Side-chain changes in a nanobody designed against Sphingomonas acylphosphatase

The target is acylphosphatase from Sphingomonas, a small enzyme that hydrolyzes acyl phosphates. The site considered here spans a helix and the strands beside it, a surface that mixes acidic side chains, histidines and hydrophobic residues.

Target sequence: MAAHRIIVTGKVQGVGYRNWTVTRARVLGITGYVRNSGKSVEVVVSGDDAEVEKMIQLLHEGPALARVDNVEIHAANDARLKGFTKRLGA

The binder is a nanobody of 118 residues, with this starting sequence: QWQLVESGGGLVQAGGSLRLSCTASGFAVSSNFMGWYRQTAGNEREWVAIIYRGGETSYADSVKGRFTISRDNAKNTVYLQMNSLKPEDTAVYYCATLRKDGSYTYSWGQGTPVTVSS

Predicted structure:
Amino acid sequence: MAAHRIIVTGKVQGVGYRNWTVTRARVLGITGYVRNSGKSVEVVVSGDDAEVEKMIQLLHEGPALARVDNVEIHAANDARLKGFTKRLGA
Amino acid sequence: QWQLVESGGGLVQAGGSLRLSCTASGFAVSSNFMGWYRQTAGNEREWVAIIYRGGETSYADSVKGRFTISRDNAKNTVYLQMNSLKPEDTAVYYCATLRKDGSYTYSWGQGTPVTVSS
């Protein structure tokens, strides 16, 4: 399975975005991680196409306090991650 | 070839309405993530509304309650109904889908300009 690195911009830090992302990813059975990256949130995801596409839709919305401006999708190296975790920012 | 063609943009007074259309060819809108995005000069595109292949919709906070995304599978067309338009809605509106060819990338239409005057 290919991994995808997703960069979420807007008012997305300090609004519960990472915890919200972890919850949604686990329900969908997606592996990967979420972390703060500069002023953005970085989400790395791997899983079945239908669930990954649903996750991308959810990342546009985010939790109630967030304002998502843009969602960029990039290829990522195949990560052999188990589960979905919150990581410390870069 | 996957193609997206937007139409329906134009000049409208604040408080007015427009309906944008996005006709797809080369793929079915019913089987793909579809979205509307907009861009002002000098800024990055921002999302507006999306419809998932199962019909579930999501909206940016700035347009909730005013804009509605829908689709007509028989016409292979996605719509954006824009009501209660504000000058800050002025932008070029783009239709997009996610295409997987190795990795996911956005495939974009040419855009349709919308101007909302006060």

The structures are predictions, and every outcome comes from scoring their interfaces, not from measurement. Residues are numbered sequentially along each chain, without an antibody numbering scheme. Each step changes the template, meaning the best binder so far, and is compared with it. In the starting model, all three variable loops (CDR1, CDR2 and CDR3) and part of the framework meet the target.

We begin with Tyr52Gln + Gly102Lys + Tyr104Asn, and predicted binding is far weaker. In the template, Tyr52 of CDR2 lies against the target helix, and Gly102 of CDR3 grazes target Ala2. Binder Tyr104 rests on target His4, Val52 and Glu53, hydrogen bonding to that glutamate and the backbone of target Asp49. Asparagine probably cannot fill the same space, but the variant has no reliable pose, and the three effects cannot be separated.

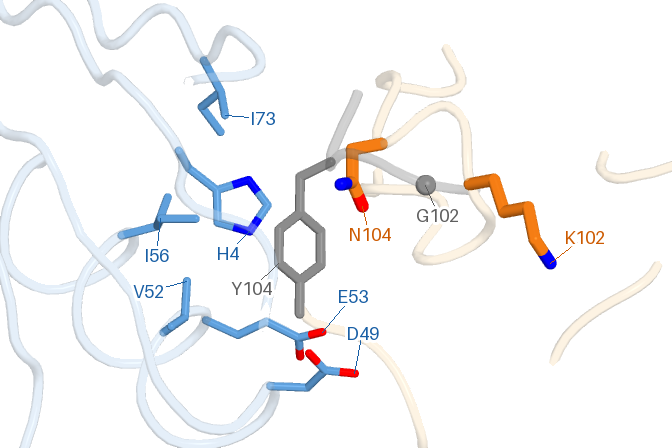
Tyr104Asn and Gly102Lys are overlaid on the template pose, with old side chains gray, new ones orange, and target residues including His4, Asp49 and Glu53 blue. These views use one predicted model apiece and draw its polar contacts as dashes; the text goes by what most predictions agree on, which may be fewer bonds.

Tyr106Leu is strongly disfavored by the calculation. This CDR3 tyrosine leans on target Ile73 and hydrogen bonds to the backbone of target Val71. With leucine, the binder's placement becomes uncertain, which suggests that hydrophobic character alone is not enough beside this strand.

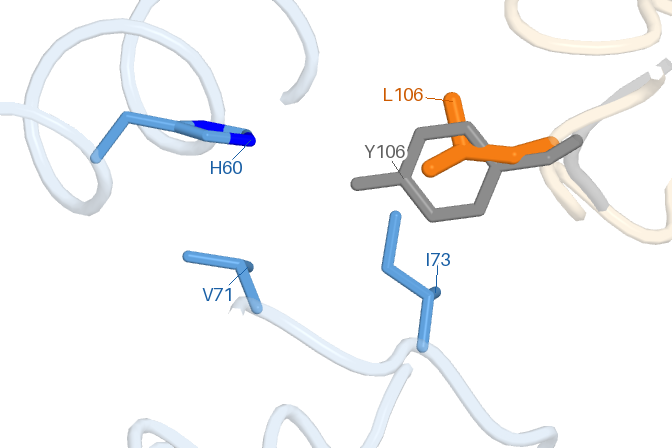
Tyr106Leu is overlaid on the template pose near target His60, Val71 and Ile73.

With Ile50Trp, computed binding goes down sharply. The isoleucine, in CDR2, sits against Gln57 and His60 of the target helix. No dependable complex emerges for the variant, plausibly because an indole ring is too bulky for this spot.

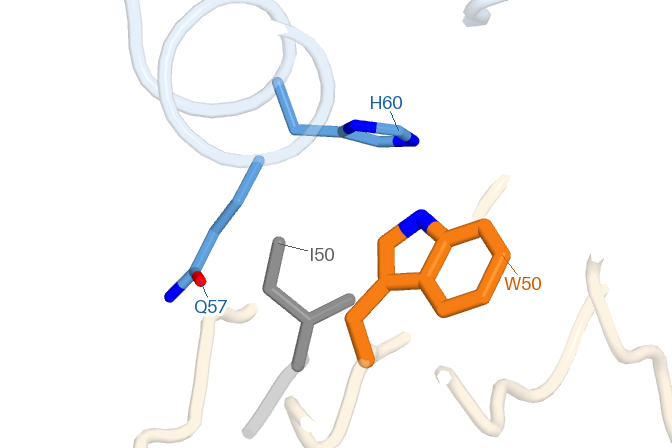
Ile50Trp is shown with target Gln57 and His60.

Lys100Tyr + Gly102Leu + Tyr106Phe is far inferior by the score. Binder Lys100 gives up the charge that forms a salt bridge with target Asp49, and Tyr106 gives up its hydroxyl. Either loss could matter, as could the added bulk at 102, and the new pose is too uncertain to tell us which.

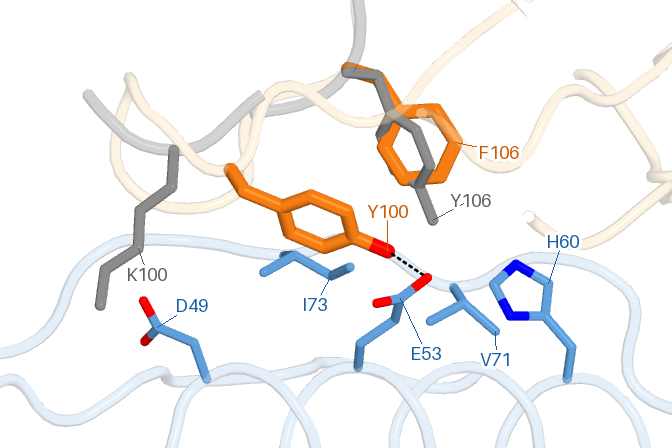
Tyr106Phe and Lys100Tyr appear with target Asp49, His60, Val71 and Ile73.

The next step, Ser103Tyr, makes predicted binding stronger. Serine at this CDR3 position touches only target Ala75, whereas tyrosine also reaches target His4, Ile73 and His74. The broad ring probably helps by covering more of the strands. Elsewhere, binder Glu44 and Tyr106 gain hydrogen bonds to target Asn70 and His60, respectively, while binder Tyr52 loses contact with target Ala50 and Glu53, and binder Glu56 loses its salt bridge to target Lys54. This variant becomes the template.

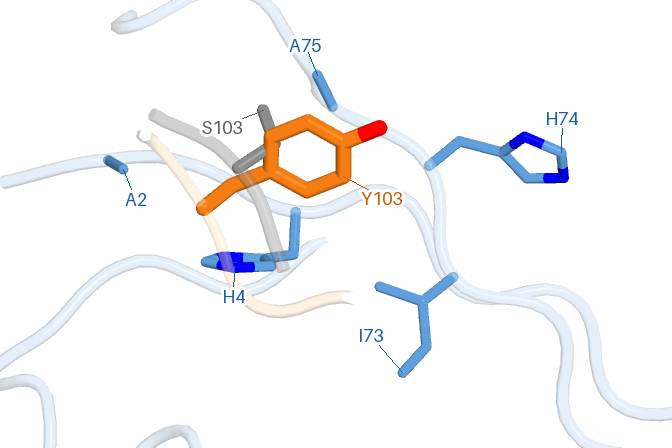
Ser103Tyr is shown against target His4, Ile73, His74 and Ala75.

For Arg53Asn + Tyr104Trp + Tyr106Ala, predicted binding is much weaker. In the template, binder Arg53 forms a salt bridge with target Glu53, Tyr104 contacts both target His4 and the helix, and Tyr106 bonds to target His60 and Val71. With all three replaced and no trustworthy pose, we cannot apportion the loss.

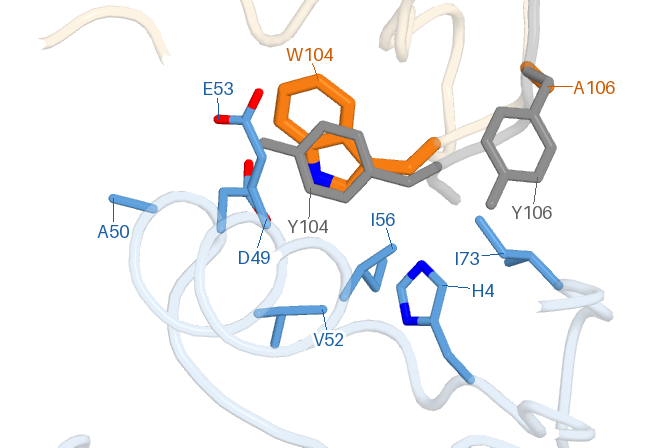
Tyr104Trp and Tyr106Ala are overlaid on the template pose near target His4, Asp49, Glu53 and Ile73.

Ala28Thr + Phe33Trp + Asp101Tyr is favored by the calculation. In CDR1, Phe33 rests on target Gln57, while the tryptophan replacing it rests on target His60. Binder Ser58 also gains a hydrogen bond and packing with target Glu61, and Tyr104 picks up target Val52. Positions 28 and 101 have no persistent target contact before or after. The tryptophan is therefore a tempting explanation, but it is not tested alone. All three changes enter the template.

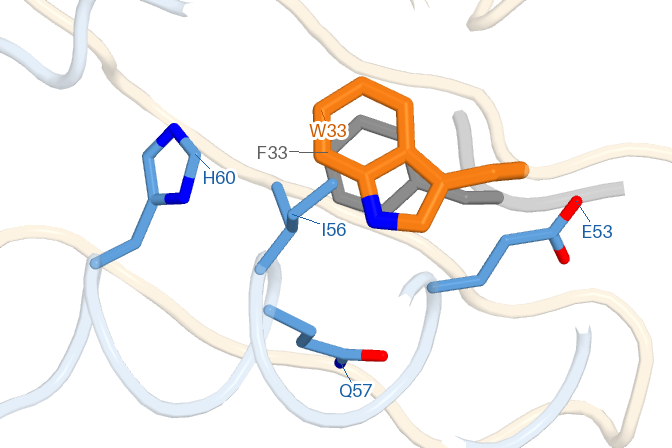
Phe33Trp is shown beside target Ile56, Gln57 and His60.

Computed binding drops steeply with Tyr103Ser. The tyrosine covers target His4, His74 and Ala75, and serine keeps only Ala75. Framework Trp47 also loses its packing against target Val68, although binder Trp33 gains contact with target Gln57. Seeing this exchange in both directions supports the idea that covering the strands is valuable.

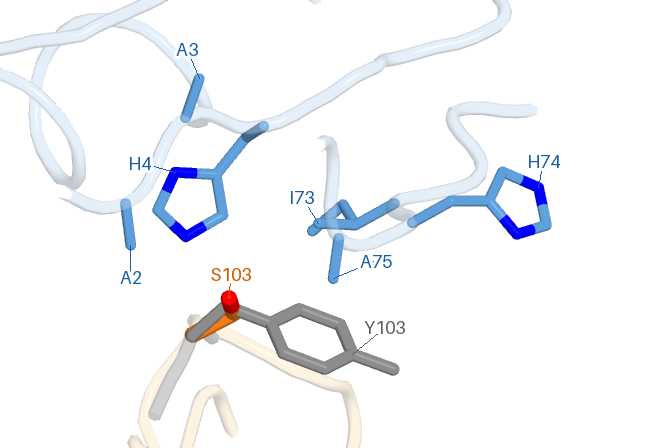
Tyr103Ser appears with target His4, Ile73, His74 and Ala75.

The calculation heavily disfavors Ile50Trp + Lys100Ile + Gly102Asn. The step replaces the isoleucine lying on the target helix, the lysine paired with target Asp49, and the glycine near target Ala2. The resulting pose is unreliable. Ile50Trp was damaging alone and may suffice to explain this.

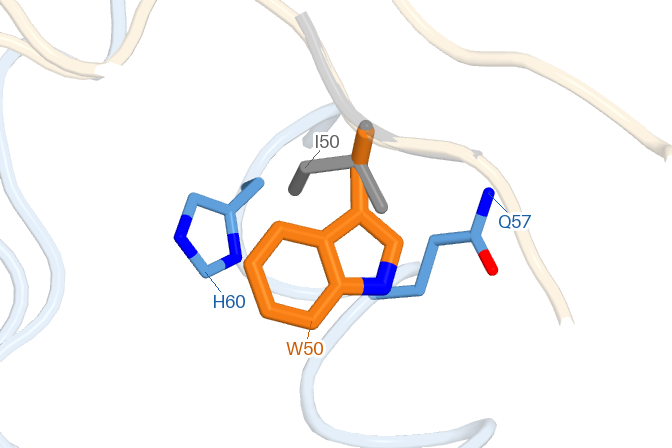
Ile50Trp is overlaid on the template pose beside target Gln57 and His60.

Asn32Lys + Trp33Phe + Tyr103Ser scores as far inferior to the template. Binder position 32 makes no lasting contact with either side chain, and Phe33 touches target Gln57 as well as His60. Binder Ser103 keeps target His4 and Ala75 but loses His74. Since Tyr103Ser alone causes a large drop, this step says little about the other two changes.

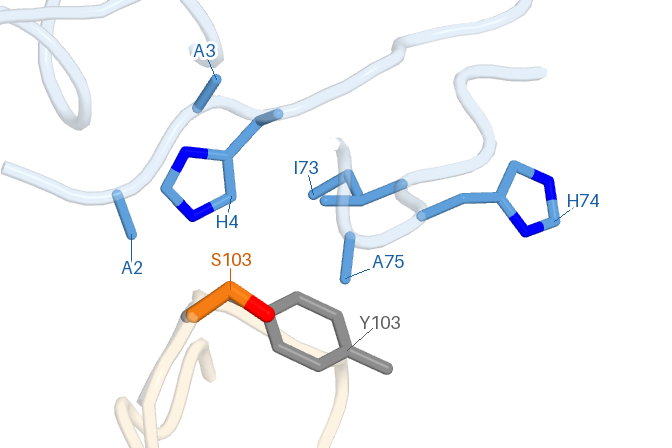
Tyr103Ser is drawn among target Ala2, His4, His74 and Ala75.

After Tyr52Arg + Ser58Thr + Lys100His, predicted binding is about the same. Binder Arg52 retains target Gln57 but not the tyrosine's contacts with target Ala50, Glu53 and Lys54. Binder Thr58 only brushes target Glu61, where serine hydrogen bonds to both Gln57 and Glu61. Binder His100 stays against target Asp49, with a hydrogen bond replacing the salt bridge. Each change may be tolerated, or gains and losses may cancel. The template is kept.

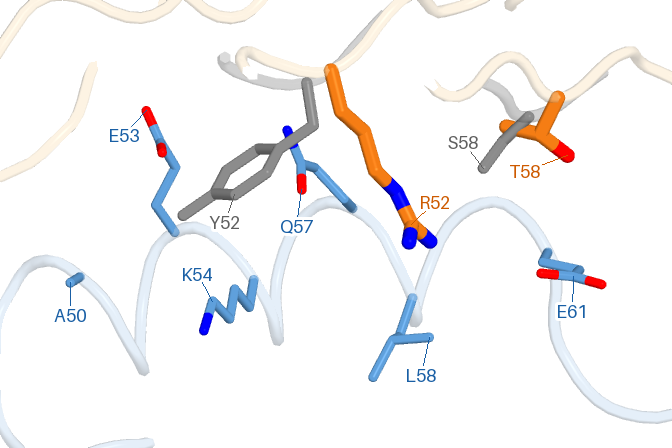
Tyr52Arg and Ser58Thr are shown along target Glu53, Lys54, Gln57 and Glu61.

Tyr104Ser sends computed binding far down. The tyrosine nestles among target His4, Asp49, Val52 and Glu53, with a side-chain hydrogen bond to Glu53 and a backbone one to His4. The serine variant cannot be placed with confidence. Serine still has a hydroxyl, so the likely loss is the ring, which supplies both packing surface and reach.

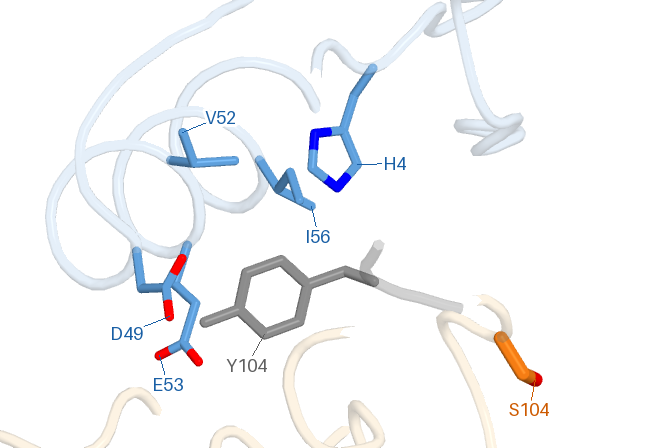
Tyr104Ser is overlaid on the template pose among target His4, Asp49, Val52 and Glu53.

Predicted binding is much weaker for Ile50Glu + Arg53Thr + Tyr104Arg. The step puts a charge where isoleucine meets target Gln57 and His60, removes the arginine paired with target Glu53, and takes away the ring at 104. Arginine might seem suited to the acidic residues around that ring, but this combination yields no credible pose, and its separate effect is unknown.

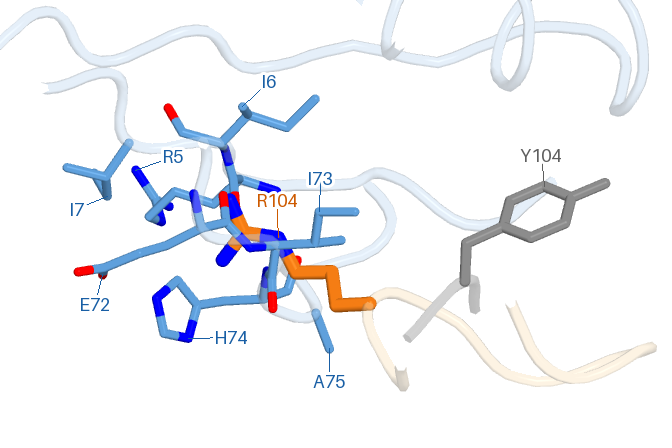
Tyr104Arg is overlaid on the template pose, with target Arg5, Ile6, Ile7 and Glu72 through Ala75 drawn.

Lys100Phe is strongly disfavored in the calculation. Phenylalanine still lies against target Asp49, but the salt bridge is gone. The carboxylate appears to need a polar partner, a reading that also fits the neutral step in which histidine hydrogen bonds to it.

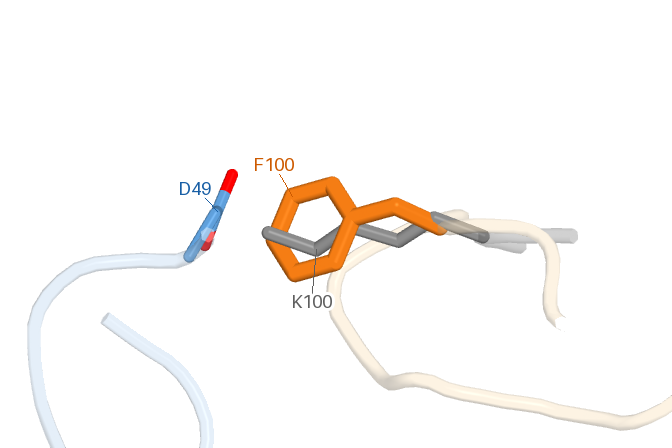
Lys100Phe is shown next to target Asp49.

With Ser58Arg, the design is far inferior by the score. Arginine keeps contact with target Glu61 and forms a salt bridge to it, and binder Trp33 gains contact with target Gln57. However, the serine's hydrogen bonds to Gln57 and Glu61 disappear. A short hydroxyl side chain probably fits better here than a long, flexible one. A new salt bridge need not repay what it displaces.

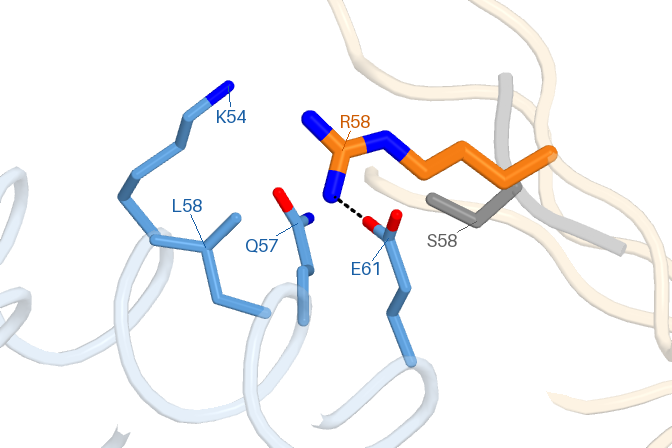
Ser58Arg appears with target Lys54, Gln57, Leu58 and Glu61.

Tyr106Asp greatly weakens predicted binding. The template's tyrosine links target His60 and the Val71 backbone by hydrogen bonds while resting on Ile73. Aspartate is short and charged, and it leaves the pose unresolved. Taken with the leucine result, this suggests that the position needs a long ring with a polar tip.

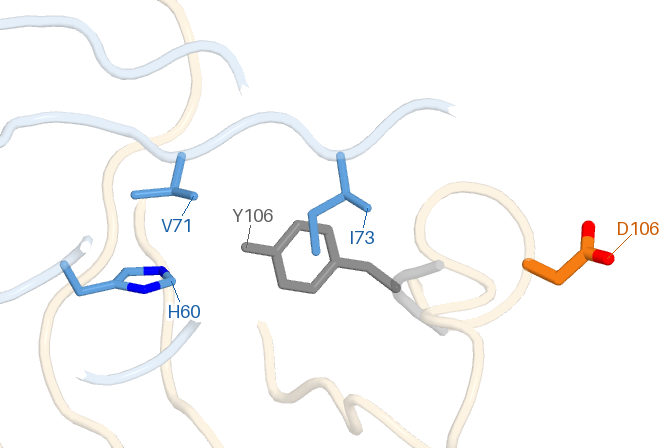
Tyr106Asp is overlaid on the template pose near target His60, Val71 and Ile73.

With Tyr52Gln, computed binding goes up. The tyrosine touches target Glu53, Lys54 and Gln57 and hydrogen bonds to the backbone of target Ala50, while glutamine keeps only Gln57. These contacts do not explain the gain. The change joins the template, and its presence in the first step shows how a useful change can be hidden by its companions.

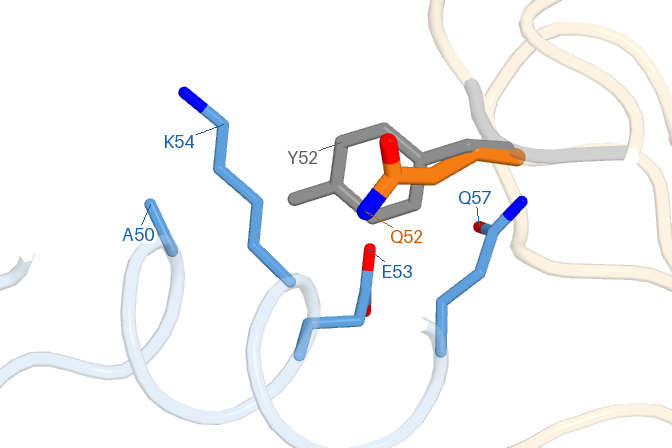
Tyr52Gln is shown with target Ala50, Glu53, Lys54 and Gln57.

The best design of the series thus carries Ala28Thr + Phe33Trp + Tyr52Gln + Asp101Tyr + Ser103Tyr. It is far superior to the start by the score, and its interface is predicted with confidence.

Its sequence: QWQLVESGGGLVQAGGSLRLSCTASGFTVSSNWMGWYRQTAGNEREWVAIIQRGGETSYADSVKGRFTISRDNAKNTVYLQMNSLKPEDTAVYYCATLRKYGYYTYSWGQGTPVTVSS

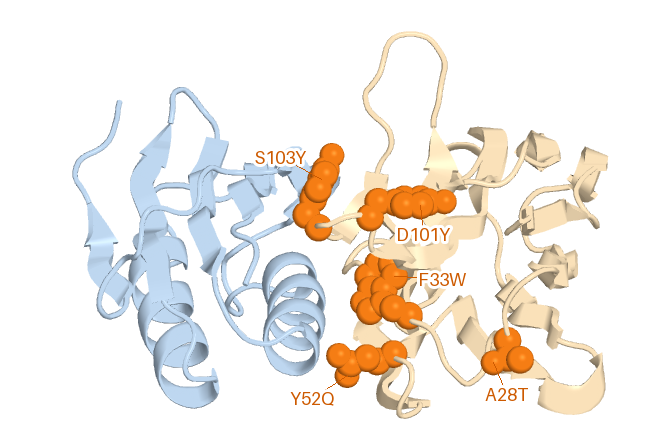
The whole final complex has the target in pale blue and the binder in pale orange, with side chains that differ from the start as orange spheres.

Against this target, the predictions favor tyrosines at binder positions 103, 104 and 106. The first covers the target strands at His4, His74 and Ala75, the second spans target His4 and the acidic start of the helix, and the third connects target His60 to the strand at Val71 and Ile73. Along the helix, they favor polar partners for the acids, with Lys100 facing target Asp49 and the small Ser58 facing Glu61. They also prefer isoleucine to tryptophan at 50, and glutamine to tyrosine at 52.

Other binder contacts are present in the model but are not tested singly. Trp33 and framework Tyr37 meet target His60, Arg53 pairs with target Glu53, Leu98 rests on target Ile56, and framework Trp47 packs and hydrogen bonds at target Val68 and Asp69. The calculations argue against small or nonaromatic replacements for the tyrosines at 103, 104 and 106, a bulky ring at 50, a nonpolar side chain at 100, and arginine at 58.